# Antibody variants against a Staphylococcaceae helix-turn-helix transcriptional regulator

The target is a helix-turn-helix transcriptional regulator from Staphylococcaceae.

Target sequence: MFKLSNFKYNLRKARKSRKMTQVQLAEKIGASSQVISNLERGYTNPRGQDIERIAHALNYPVNSLISSDIKLDFEPIIFSDKAAFDSLPKSEQKRIYETLQEQADFLVQRAVKNNQPK

Starting antibody Fv, with its heavy chain (HC) and light chain (LC) each numbered sequentially: VH: EVQLVESGGGLVQPGGSLRLSCAASGFTFSDYNMNWVRQAPGKGLEWVGEILVELNDYTTHYAESVKGRFTISRDDSKNSLYLQMNSLKTEDTAVYYCARENFDFNEDGNYDPYLDPWGQGTTVTVSS VL: DIVMTQTPLSLSVTPGQPASISCKSSQSVVDDEGDTYLNWVLQKPGQSPQRLIYEGKRRASGVPDRFSGSGSGTDFTLKISRVEAEDVGVYYCMQLYTLATFGQGTKLEIK

The predicted pose of the binder on its target:
């Protein structure tokens, strides 16, 4: 079992990208629609085996469903010189992350505005 | 006919314990989240807690006023919901209702939950 | 917890006249898809609570069309176009967006 603070948002996003209702997803995985609604409302985390069933039903990458908080996903590809970053004082590492977060928030806000239907 | 019937209410002293039961019939009990709601004499409705379905690991949630003292459980093979109440206080005096979290889907296919049915209630009196 | 505040807490109405009950939530009970998790519940004298309105506006089966719900976000209204004697009881708004919470109740009486 694992803890995914953003799983409810990832699930909703994935389901909406496939234009699938909660009822349809529940039917594809052989569960009651309460199971899907409970997950999307954040009442519970998914069971490990259910994540794979859901990803298959949505034809969606498992890693995209279980991705950590968007604030925590900056790590894999941000620093081409990881050793240089790791050598910095902790206060400088924090400042770099904070600046990156501000830029990411700005880009997301702009993207959300540009994708609102008229 | 869909029915919920509570039982197990009674008179108990402060600090005591009591276990309530709710028997379900007329629907597939294991498919639904279940709730306890209480109503103190002359007061409004207060949500006590809920229990989810098996595929959600029977996860429970509680109102802050009862957390740590009350435990909700269910036995899907017996179509039964339970409320174990420990360390009872006079403030816990109420009629206790079980209620099913039912739902419809709107025209857009989105989830619209509501509590239906409600049981008739069982009275718990906590008094010295 | 989302606090639900009802006004008025008591309402006395001449039969045939309209009635209106307000419910305000401390934060939105509408999700990012526009779905409303606001319910109205009626408890008639001596009875268990029963559902009345869900999704903020949809009447439950068997509820007369003189009952209507409206509102958005944090501000919701239950209206009865012509109050009848059978409408007496206590009306609660409640939300199911997060862990359930109820308003204080509005007692409707006939004068």
């Amino acid at each position: 079992m694992f803890k995914l603070s953003n799983f409810k948002y990832n699930l909703r996003k994935a389901r909406k990208s496939r234009k699938m209702t909660q009822v349809q997803l529940a039917e594809k995985i052989g569960a009651s629609s309460q199971v899907i609604s409970n997950l999307e409302r954040g009442y519970t985390n998914p069971r490990g085996q259910d994540i794979e069933r859901i990803a298959h039903a949505l034809n969606y990458p498992v890693n995209s469903l279980i991705s950590s908080d968007i604030k925590l996903d900056f790590e894999p590809i941000i620093f081409s010189d990881k050793a240089a970053f790791d050598s910095l004082p902790k206060s400088e590492q924090k400042r770099i992350y904070e600046t990156l977060q501000e830029q990411a928030d700005f880009l997301v806000q702009r993207a959300v505005k540009n994708n609102q239907p008229k | 006919e869909v029915q919920l019937v509570e039982s197990g209410g009674g008179l108990v002293q402060p600090g005591g314990s009591l276990r309530l039961s709710c028997a379900a019939s007329g629907f597939t009990f294991s498919d639904y989240n279940m709730n306890w709601v209480r109503q103190a004499p002359g007061k409004g409705l207060e949500w006590v807690g809920e229990i989810l379905v098996e595929l959600n690991d029977y996860t429970t949630h509680y109102a802050e006023s009862v957390k740590g003292r009350f435990t909700i459980s269910r036995d899907d093979s017996k179509n039964s919901l339970y409320l174990q109440m420990n360390s009872l206080k006079t403030e816990d005096t109420a009629v206790y209702y079980c209620a099913r979290e039912n739902f419809d889907f709107n025209e857009d296919g989105n989830y619209d939950p509501y509590l239906d049915p409600w049981g008739q209630g069982t009275t718990v009196t906590v008094s010295s | 917890d989302i606090v639900m505040t009802q006004t008025p807490l008591s309402l006395s109405v001449t039969p045939g006249q309209p009635a209106s009950i307000s419910c305000k939530s401390s934060q939105s009970v509408v999700d990012d898809e526009g779905d409303t998790y606001l319910n109205w519940v009626l408890q008639k004298p001596g009875q268990s609570p029963q559902r009345l309105i869900y999704e903020g506006k949809r009447r439950a089966s068997g509820v007369p069309d003189r009952f209507s719900g409206s509102g958005s976000g944090t501000d919701f209204t239950l209206k009865i176009s012509r109050v009848e004697a059978e409408d007496v009881g206590v009306y609660y708004c409640m939300q199911l967006y997060t862990l359930a919470t109820f308003g204080q109740g509005t007692k409707l009486e006939i004068k």

Every structure and outcome below is a model's prediction, and none comes from an experiment.

## 1. HC Asn56 to Asp

HC Asn56, in CDR-H2, rests against target Val35, Asn38 and Thr44 and hydrogen-bonds to Asn38. With Asp here, the variant is predicted to be a weaker binder than the starting design, which remains the running best. No reliable pose emerges. Asp keeps the shape but adds charge and cannot donate a hydrogen bond, which probably suits this uncharged patch poorly.

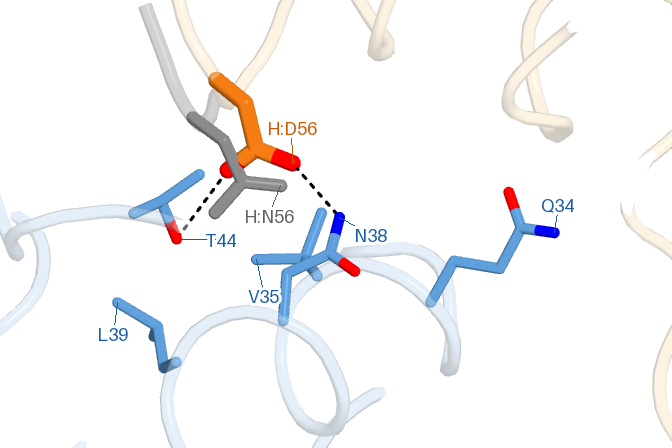
HC Asn56 to Asp near target Gln34, Val35, Asn38, Leu39 and Thr44, with the old side chain gray, the new one orange and target residues blue. Each close-up shows one of several predicted models, with close polar atoms joined by dashes; the text follows the consensus of the predictions, so the two can differ.

## 2. LC Glu33 to Arg

LC Glu33, in CDR-L1, lies against target Lys16. Benchmarked against the running best, the Arg variant ranks lower for predicted binding and is dropped. Its placement is uncertain, but repulsion between arginine and the target's lysine is a plausible cause.

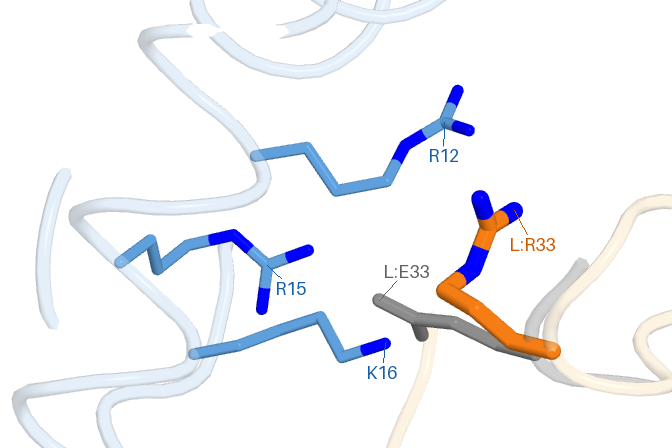
LC Glu33 to Arg, overlaid on the earlier design's pose, near target Arg12, Arg15 and Lys16.

## 3. HC Asp57 to Tyr

HC Asp57, in CDR-H2, forms a salt bridge with target Arg47. The Tyr variant's affinity is estimated to be far higher than that of the running best, and the mutation is carried forward. Tyrosine contacts target Arg47 and Asp50 and hydrogen-bonds to the latter. Elsewhere, hydrogen bonds appear from HC Glu101 to target Gln34 and from the LC Leu96 backbone to target Tyr43. A ring spanning both charged residues seems worth more than the salt bridge.

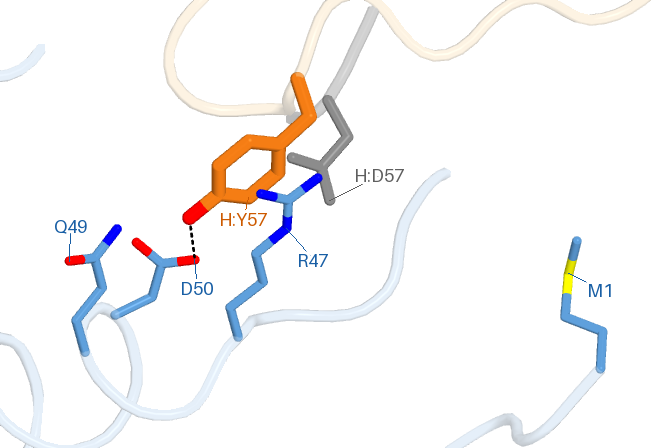
HC Asp57 to Tyr beside target Arg47, Gln49 and Asp50.

## 4. HC Tyr57 to Asp, HC Phe103 to Tyr, LC Asp32 to Arg

HC Tyr57 spans target Arg47 and Asp50, HC Phe103 in CDR-H3 leans on target Gln34, and LC Asp32 in CDR-L1 grazes target Tyr9. The predicted outcome of changing all three is a large loss of affinity, so none is kept.

HC Asp57 regains its salt bridge but gives up target Asp50. HC Tyr103 adds a hydrogen bond to target Ser33, while LC Arg32 meets target Tyr9 and pairs with target Asp73. HC Glu50 leaves target Tyr43, and HC Asn56 loses its bond to the target Val35 backbone. Undoing variant 3 probably contributes, though the other mutations' effects cannot be separated.

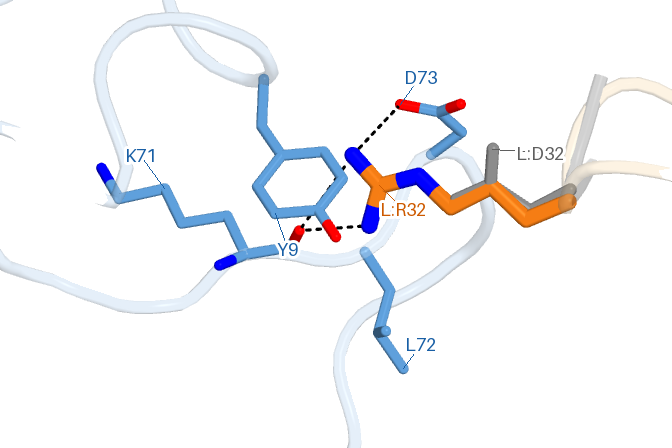
LC Asp32 to Arg near target Tyr9 and Asp73, with the old binder overlaid on the new pose.

## 5. HC Asn56 to Leu

In the running best, HC Asn56 hydrogen-bonds to target Asn38 and the target Val35 backbone. The Leu variant is predicted to bind far less tightly and is set aside. The model cannot place it with confidence. Leucine is similar in size but cannot make those bonds, suggesting that filling the space is not enough.

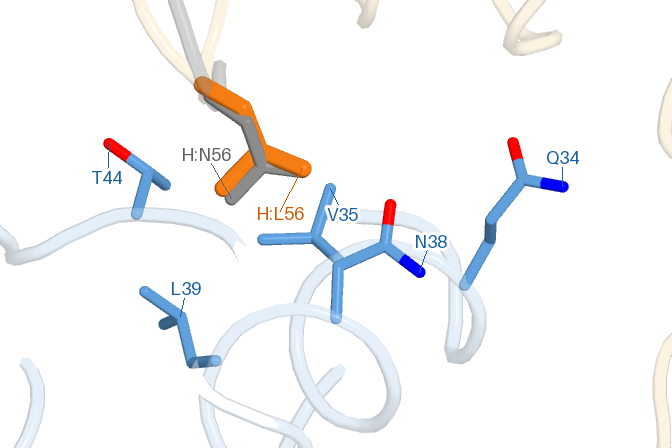
HC Asn56 to Leu among target Val35, Asn38 and Thr44.

## 6. HC Asp31 to Leu

HC Asp31, in CDR-H1, touches target Ser32 and hydrogen-bonds to it through its own backbone. Per the model, Leu probably impairs recognition severely, and the running best stands. No dependable pose results. Leucine could in principle keep a backbone bond, so the contacts do not explain a loss this large.

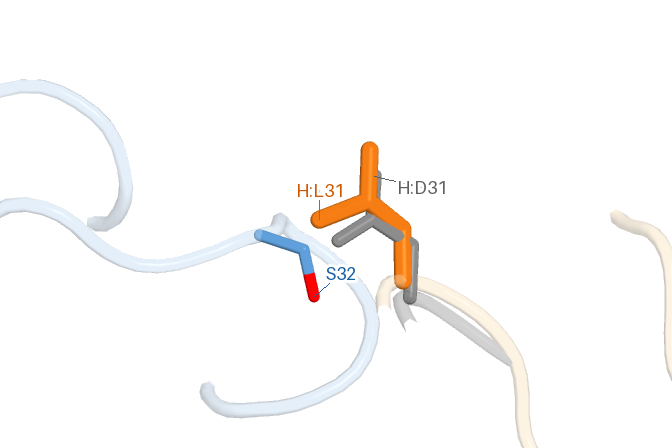
HC Asp31 to Leu beside target Ser32.

## 7. LC Tyr37 to Glu

LC Tyr37, in CDR-L1, only brushes target Arg12. The Glu variant is predicted to be about as effective a binder as the running best and is not adopted. Glutamate makes no stable target contact, and LC Asp35 loses its salt bridge to target Arg12. Neither that bridge nor the ring appears essential.

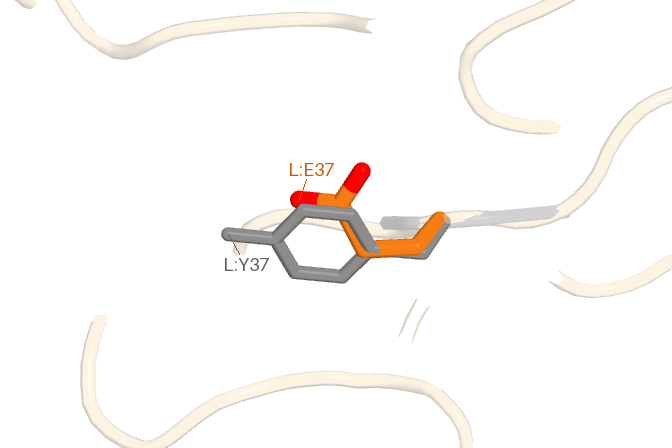
LC Tyr37 to Glu, with the old binder overlaid on the new pose and no target residue close enough to draw.

## 8. LC Asp32 to Asn

LC Asp32 sits at the edge of the interface, just reaching target Tyr9. Against the running best, the Asn variant ranks about equally for predicted binding and is not kept. Asparagine makes the same marginal contact, so the charge seems to matter little in this design.

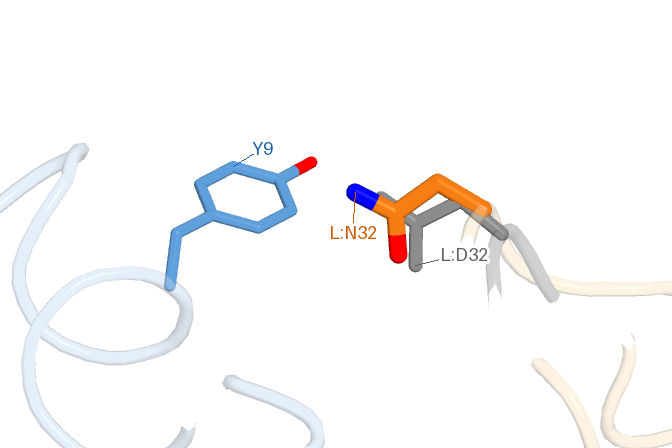
LC Asp32 to Asn beside target Tyr9.

## 9. HC Leu52 to His, HC Phe103 to Thr, LC Tyr37 to Trp

HC Leu52, in CDR-H2, nestles among target Asn38, Tyr43 and Thr44. HC Phe103 covers target Gln34, and LC Tyr37 skims target Arg12. The combined variant's affinity is estimated to be lower than that of the running best, and it is dropped.

HC His52 still contacts target Asn38 and Tyr43 and hydrogen-bonds to Thr44, while HC Thr103 bonds to target Ser33. Target Arg41 gains contact with LC Trp37 and a salt bridge with HC Glu50, and LC Leu99 meets target Tyr43. However, hydrogen bonds from HC Thr59 to target Thr44 and from HC Glu101 to target Gln34 disappear. Trading nonpolar packing for polar contacts may be costly, but no single mutation can be blamed.

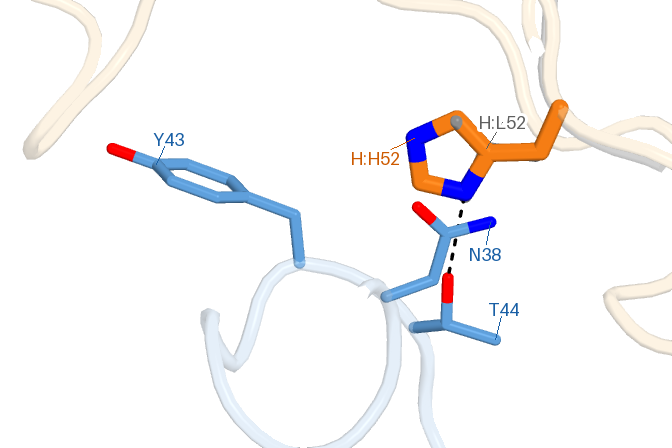
HC Leu52 to His among target Asn38, Tyr43 and Thr44.

## 10. HC Asn56 to Gln

The HC Asn56 amide bonds to target Asn38 and the target Val35 backbone, and Gln carries that group one carbon farther out. The predicted outcome is a large loss of affinity, leaving the running best unchanged. Without a trustworthy pose the reason is uncertain, but the site probably demands a particular reach as well as an amide.

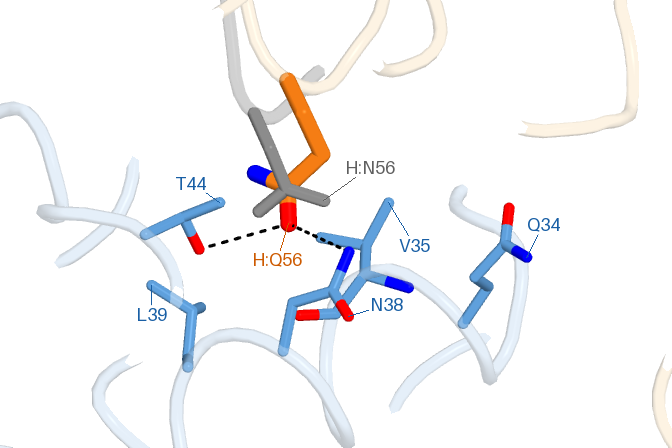
HC Asn56 to Gln among target Val35, Asn38 and Thr44.

## 11. HC Val53 to Leu

HC Val53, in CDR-H2, makes only glancing contact with target Gln34, Val35 and Asn38. The Leu variant is predicted to bind more tightly and becomes the running best. Leucine settles against target Gln34 and Val35, and the HC Glu101 backbone gains a hydrogen bond to that glutamine. The longer side chain likely fills a gap beside the helix, outweighing the lost links from HC Asn110 to target Arg15 and from LC Asp35 to target Arg12.

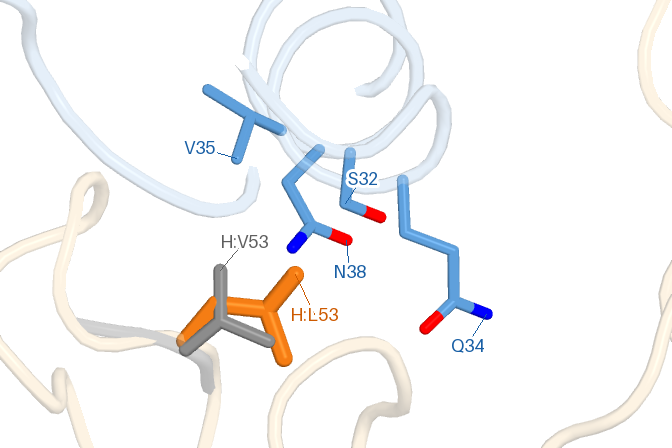
HC Val53 to Leu near target Ser32, Gln34, Val35 and Asn38.

## 12. HC Asn33 to Tyr

HC Asn33, in CDR-H1, lies against target Gln34, bonding to it through the backbone and to target Asn38 through the side chain. Per the model, Tyr probably weakens recognition greatly, so it is not kept. No convincing pose is found. The ring may be too bulky here and unable to replace the amide's bond.

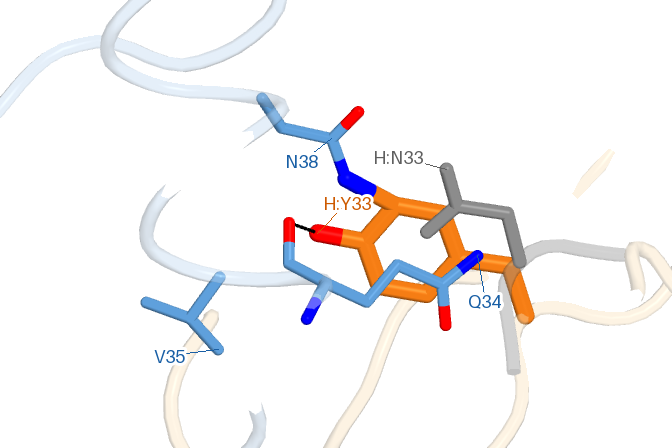
HC Asn33 to Tyr near target Gln34, Val35 and Asn38.

## 13. HC Asn56 to Asp

This mutation recurs with HC Leu53 and Tyr57 in place, where HC Asn56 still bonds to target Val35 and Asn38. The variant is predicted to be a much weaker binder than the running best and is discarded. Again it cannot be placed reliably. The improved neighboring contacts apparently do not make up for losing the neutral amide.

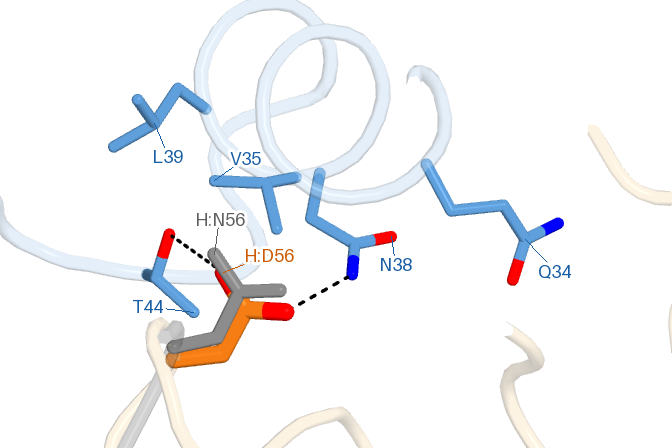
HC Asn56 to Asp among target Val35, Asn38 and Thr44.

## 14. HC Leu55 to Gly

HC Leu55, in CDR-H2, rests on target Ala31 and Val35. The Gly variant ranks about level with the running best for predicted binding, and leucine stays. Glycine scarcely reaches target Val35, while HC Asp31 gains a hydrogen bond to target Ser32. Either the leucine contributes little or the new bond offsets its removal.

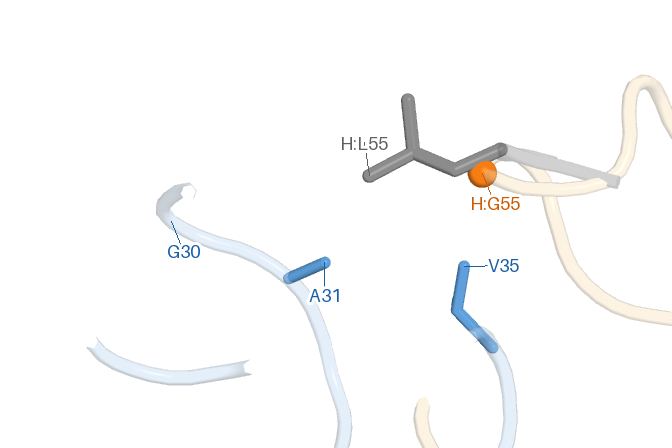
HC Leu55 to Gly near target Gly30, Ala31 and Val35.

## 15. HC Tyr32 to Lys, HC Leu53 to His, HC Tyr111 to Gln

HC Tyr32, in CDR-H1, grazes target Gln34, and HC Leu53 contacts target Gln34 and Val35. HC Tyr111, in CDR-H3, hydrogen-bonds to the same glutamine and also lies along target Ser37 and Arg41. The variant's affinity is estimated to be far below that of the running best, and it is dropped. Its pose is unresolved. Changing so much around target Gln34 may disrupt the fit, but each mutation's share is unknown.

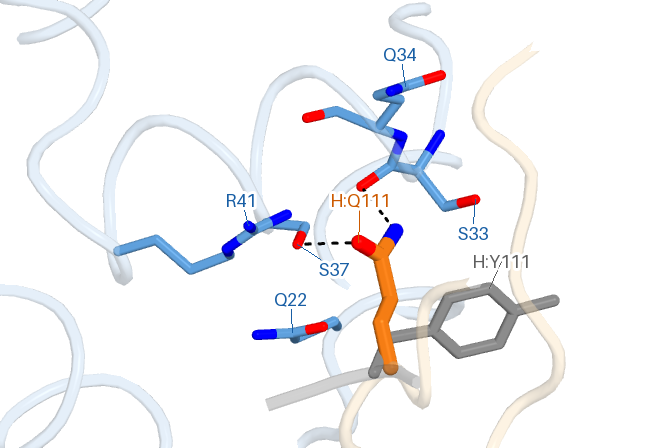
HC Tyr111 to Gln near target Gln34, Ser37 and Arg41.

## 16. HC Tyr57 to Asn

HC Tyr57 covers target Arg47 and hydrogen-bonds to target Asp50. The predicted outcome for Asn is a loss of affinity, so tyrosine stays. Asparagine touches only target Arg47, although LC Glu33 gains a salt bridge to target Arg12. Like aspartate at this position, it seems too short to reach target Asp50.

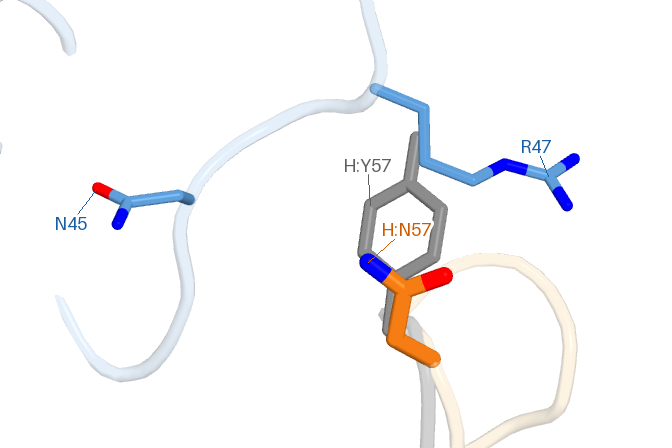
HC Tyr57 to Asn near target Asn45 and Arg47, with the old binder overlaid on the new pose.

## 17. HC Glu50 to Ser, HC Tyr111 to Val, LC Tyr37 to Glu

HC Glu50, in CDR-H2, contacts target Tyr43. HC Tyr111 spans target Gln34, Ser37 and Arg41, and LC Tyr37 brushes target Arg12. This variant is predicted to bind more tightly than the running best, and all three mutations are kept.

HC Ser50 has no lasting target contact, and LC Glu37 just reaches target Arg41. HC Val111 sits against target Ser33 and Ser37, and its backbone bonds to target Gln22. HC Gly109 forms a backbone-to-backbone hydrogen bond with that glutamine, which HC Asn110 also touches while bonding to target Arg15. The HC Glu101 side chain loses its bond to target Gln34.

A closer fit of CDR-H3 against target Gln22 may explain the gain. The LC mutation alone made little difference in variant 7, but neither HC mutation is tested alone, so the credit belongs to the set.

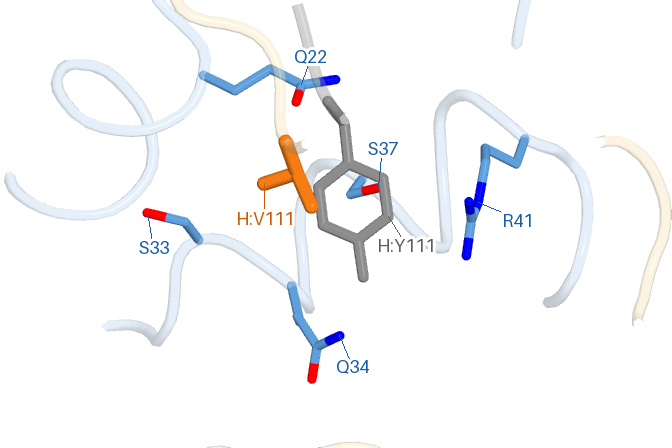
HC Tyr111 to Val near target Gln22, Ser33, Gln34, Ser37 and Arg41.

## The overall best and what the target wants

Variant 17 is the overall best, with a confidently modelled interface and predicted binding far above the start. It carries HC Glu50 to Ser, HC Val53 to Leu, HC Asp57 to Tyr, HC Tyr111 to Val and LC Tyr37 to Glu.

Final sequence: VH: EVQLVESGGGLVQPGGSLRLSCAASGFTFSDYNMNWVRQAPGKGLEWVGSILLELNYYTTHYAESVKGRFTISRDDSKNSLYLQMNSLKTEDTAVYYCARENFDFNEDGNVDPYLDPWGQGTTVTVSS VL: DIVMTQTPLSLSVTPGQPASISCKSSQSVVDDEGDTELNWVLQKPGQSPQRLIYEGKRRASGVPDRFSGSGSGTDFTLKISRVEAEDVGVYYCMQLYTLATFGQGTKLEIK

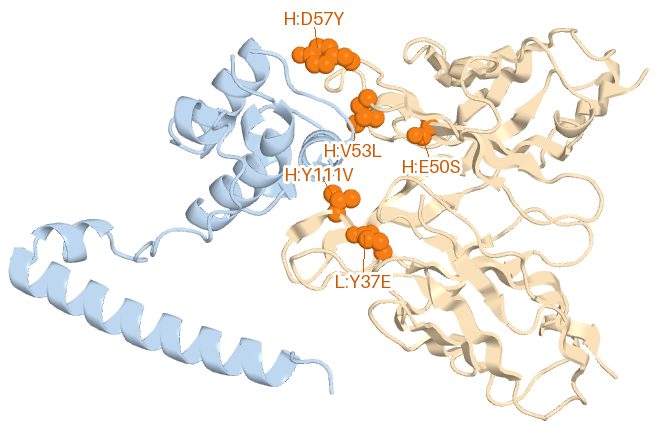
The whole final complex, with the target pale blue, the binder pale orange and side chains that differ from the start as orange spheres.

The predictions favor an interface led by the heavy chain, centered on the target helix bearing Gln34, Val35 and Asn38 and the following loop. Small neutral amides suit HC Asn33 and Asn56, with nonpolar packing from HC Leu53 and probably HC Leu52. HC Tyr57 supplies a long aromatic side chain whose hydroxyl can reach target Asp50, and HC Asp31 is preferred over leucine. In the final combination, compact HC Val111 accompanies CDR-H3 backbone bonds to target Gln22, while acidic CDR-L1 residues face target Arg12 and Lys16.

HC position 55 and LC positions 32 and 37 tolerate the single mutations tried. The predictions argue against replacing HC Asn56 even with close relatives, and against a bulky ring at HC position 33, short polar side chains at HC position 57 or a positive charge at LC position 33.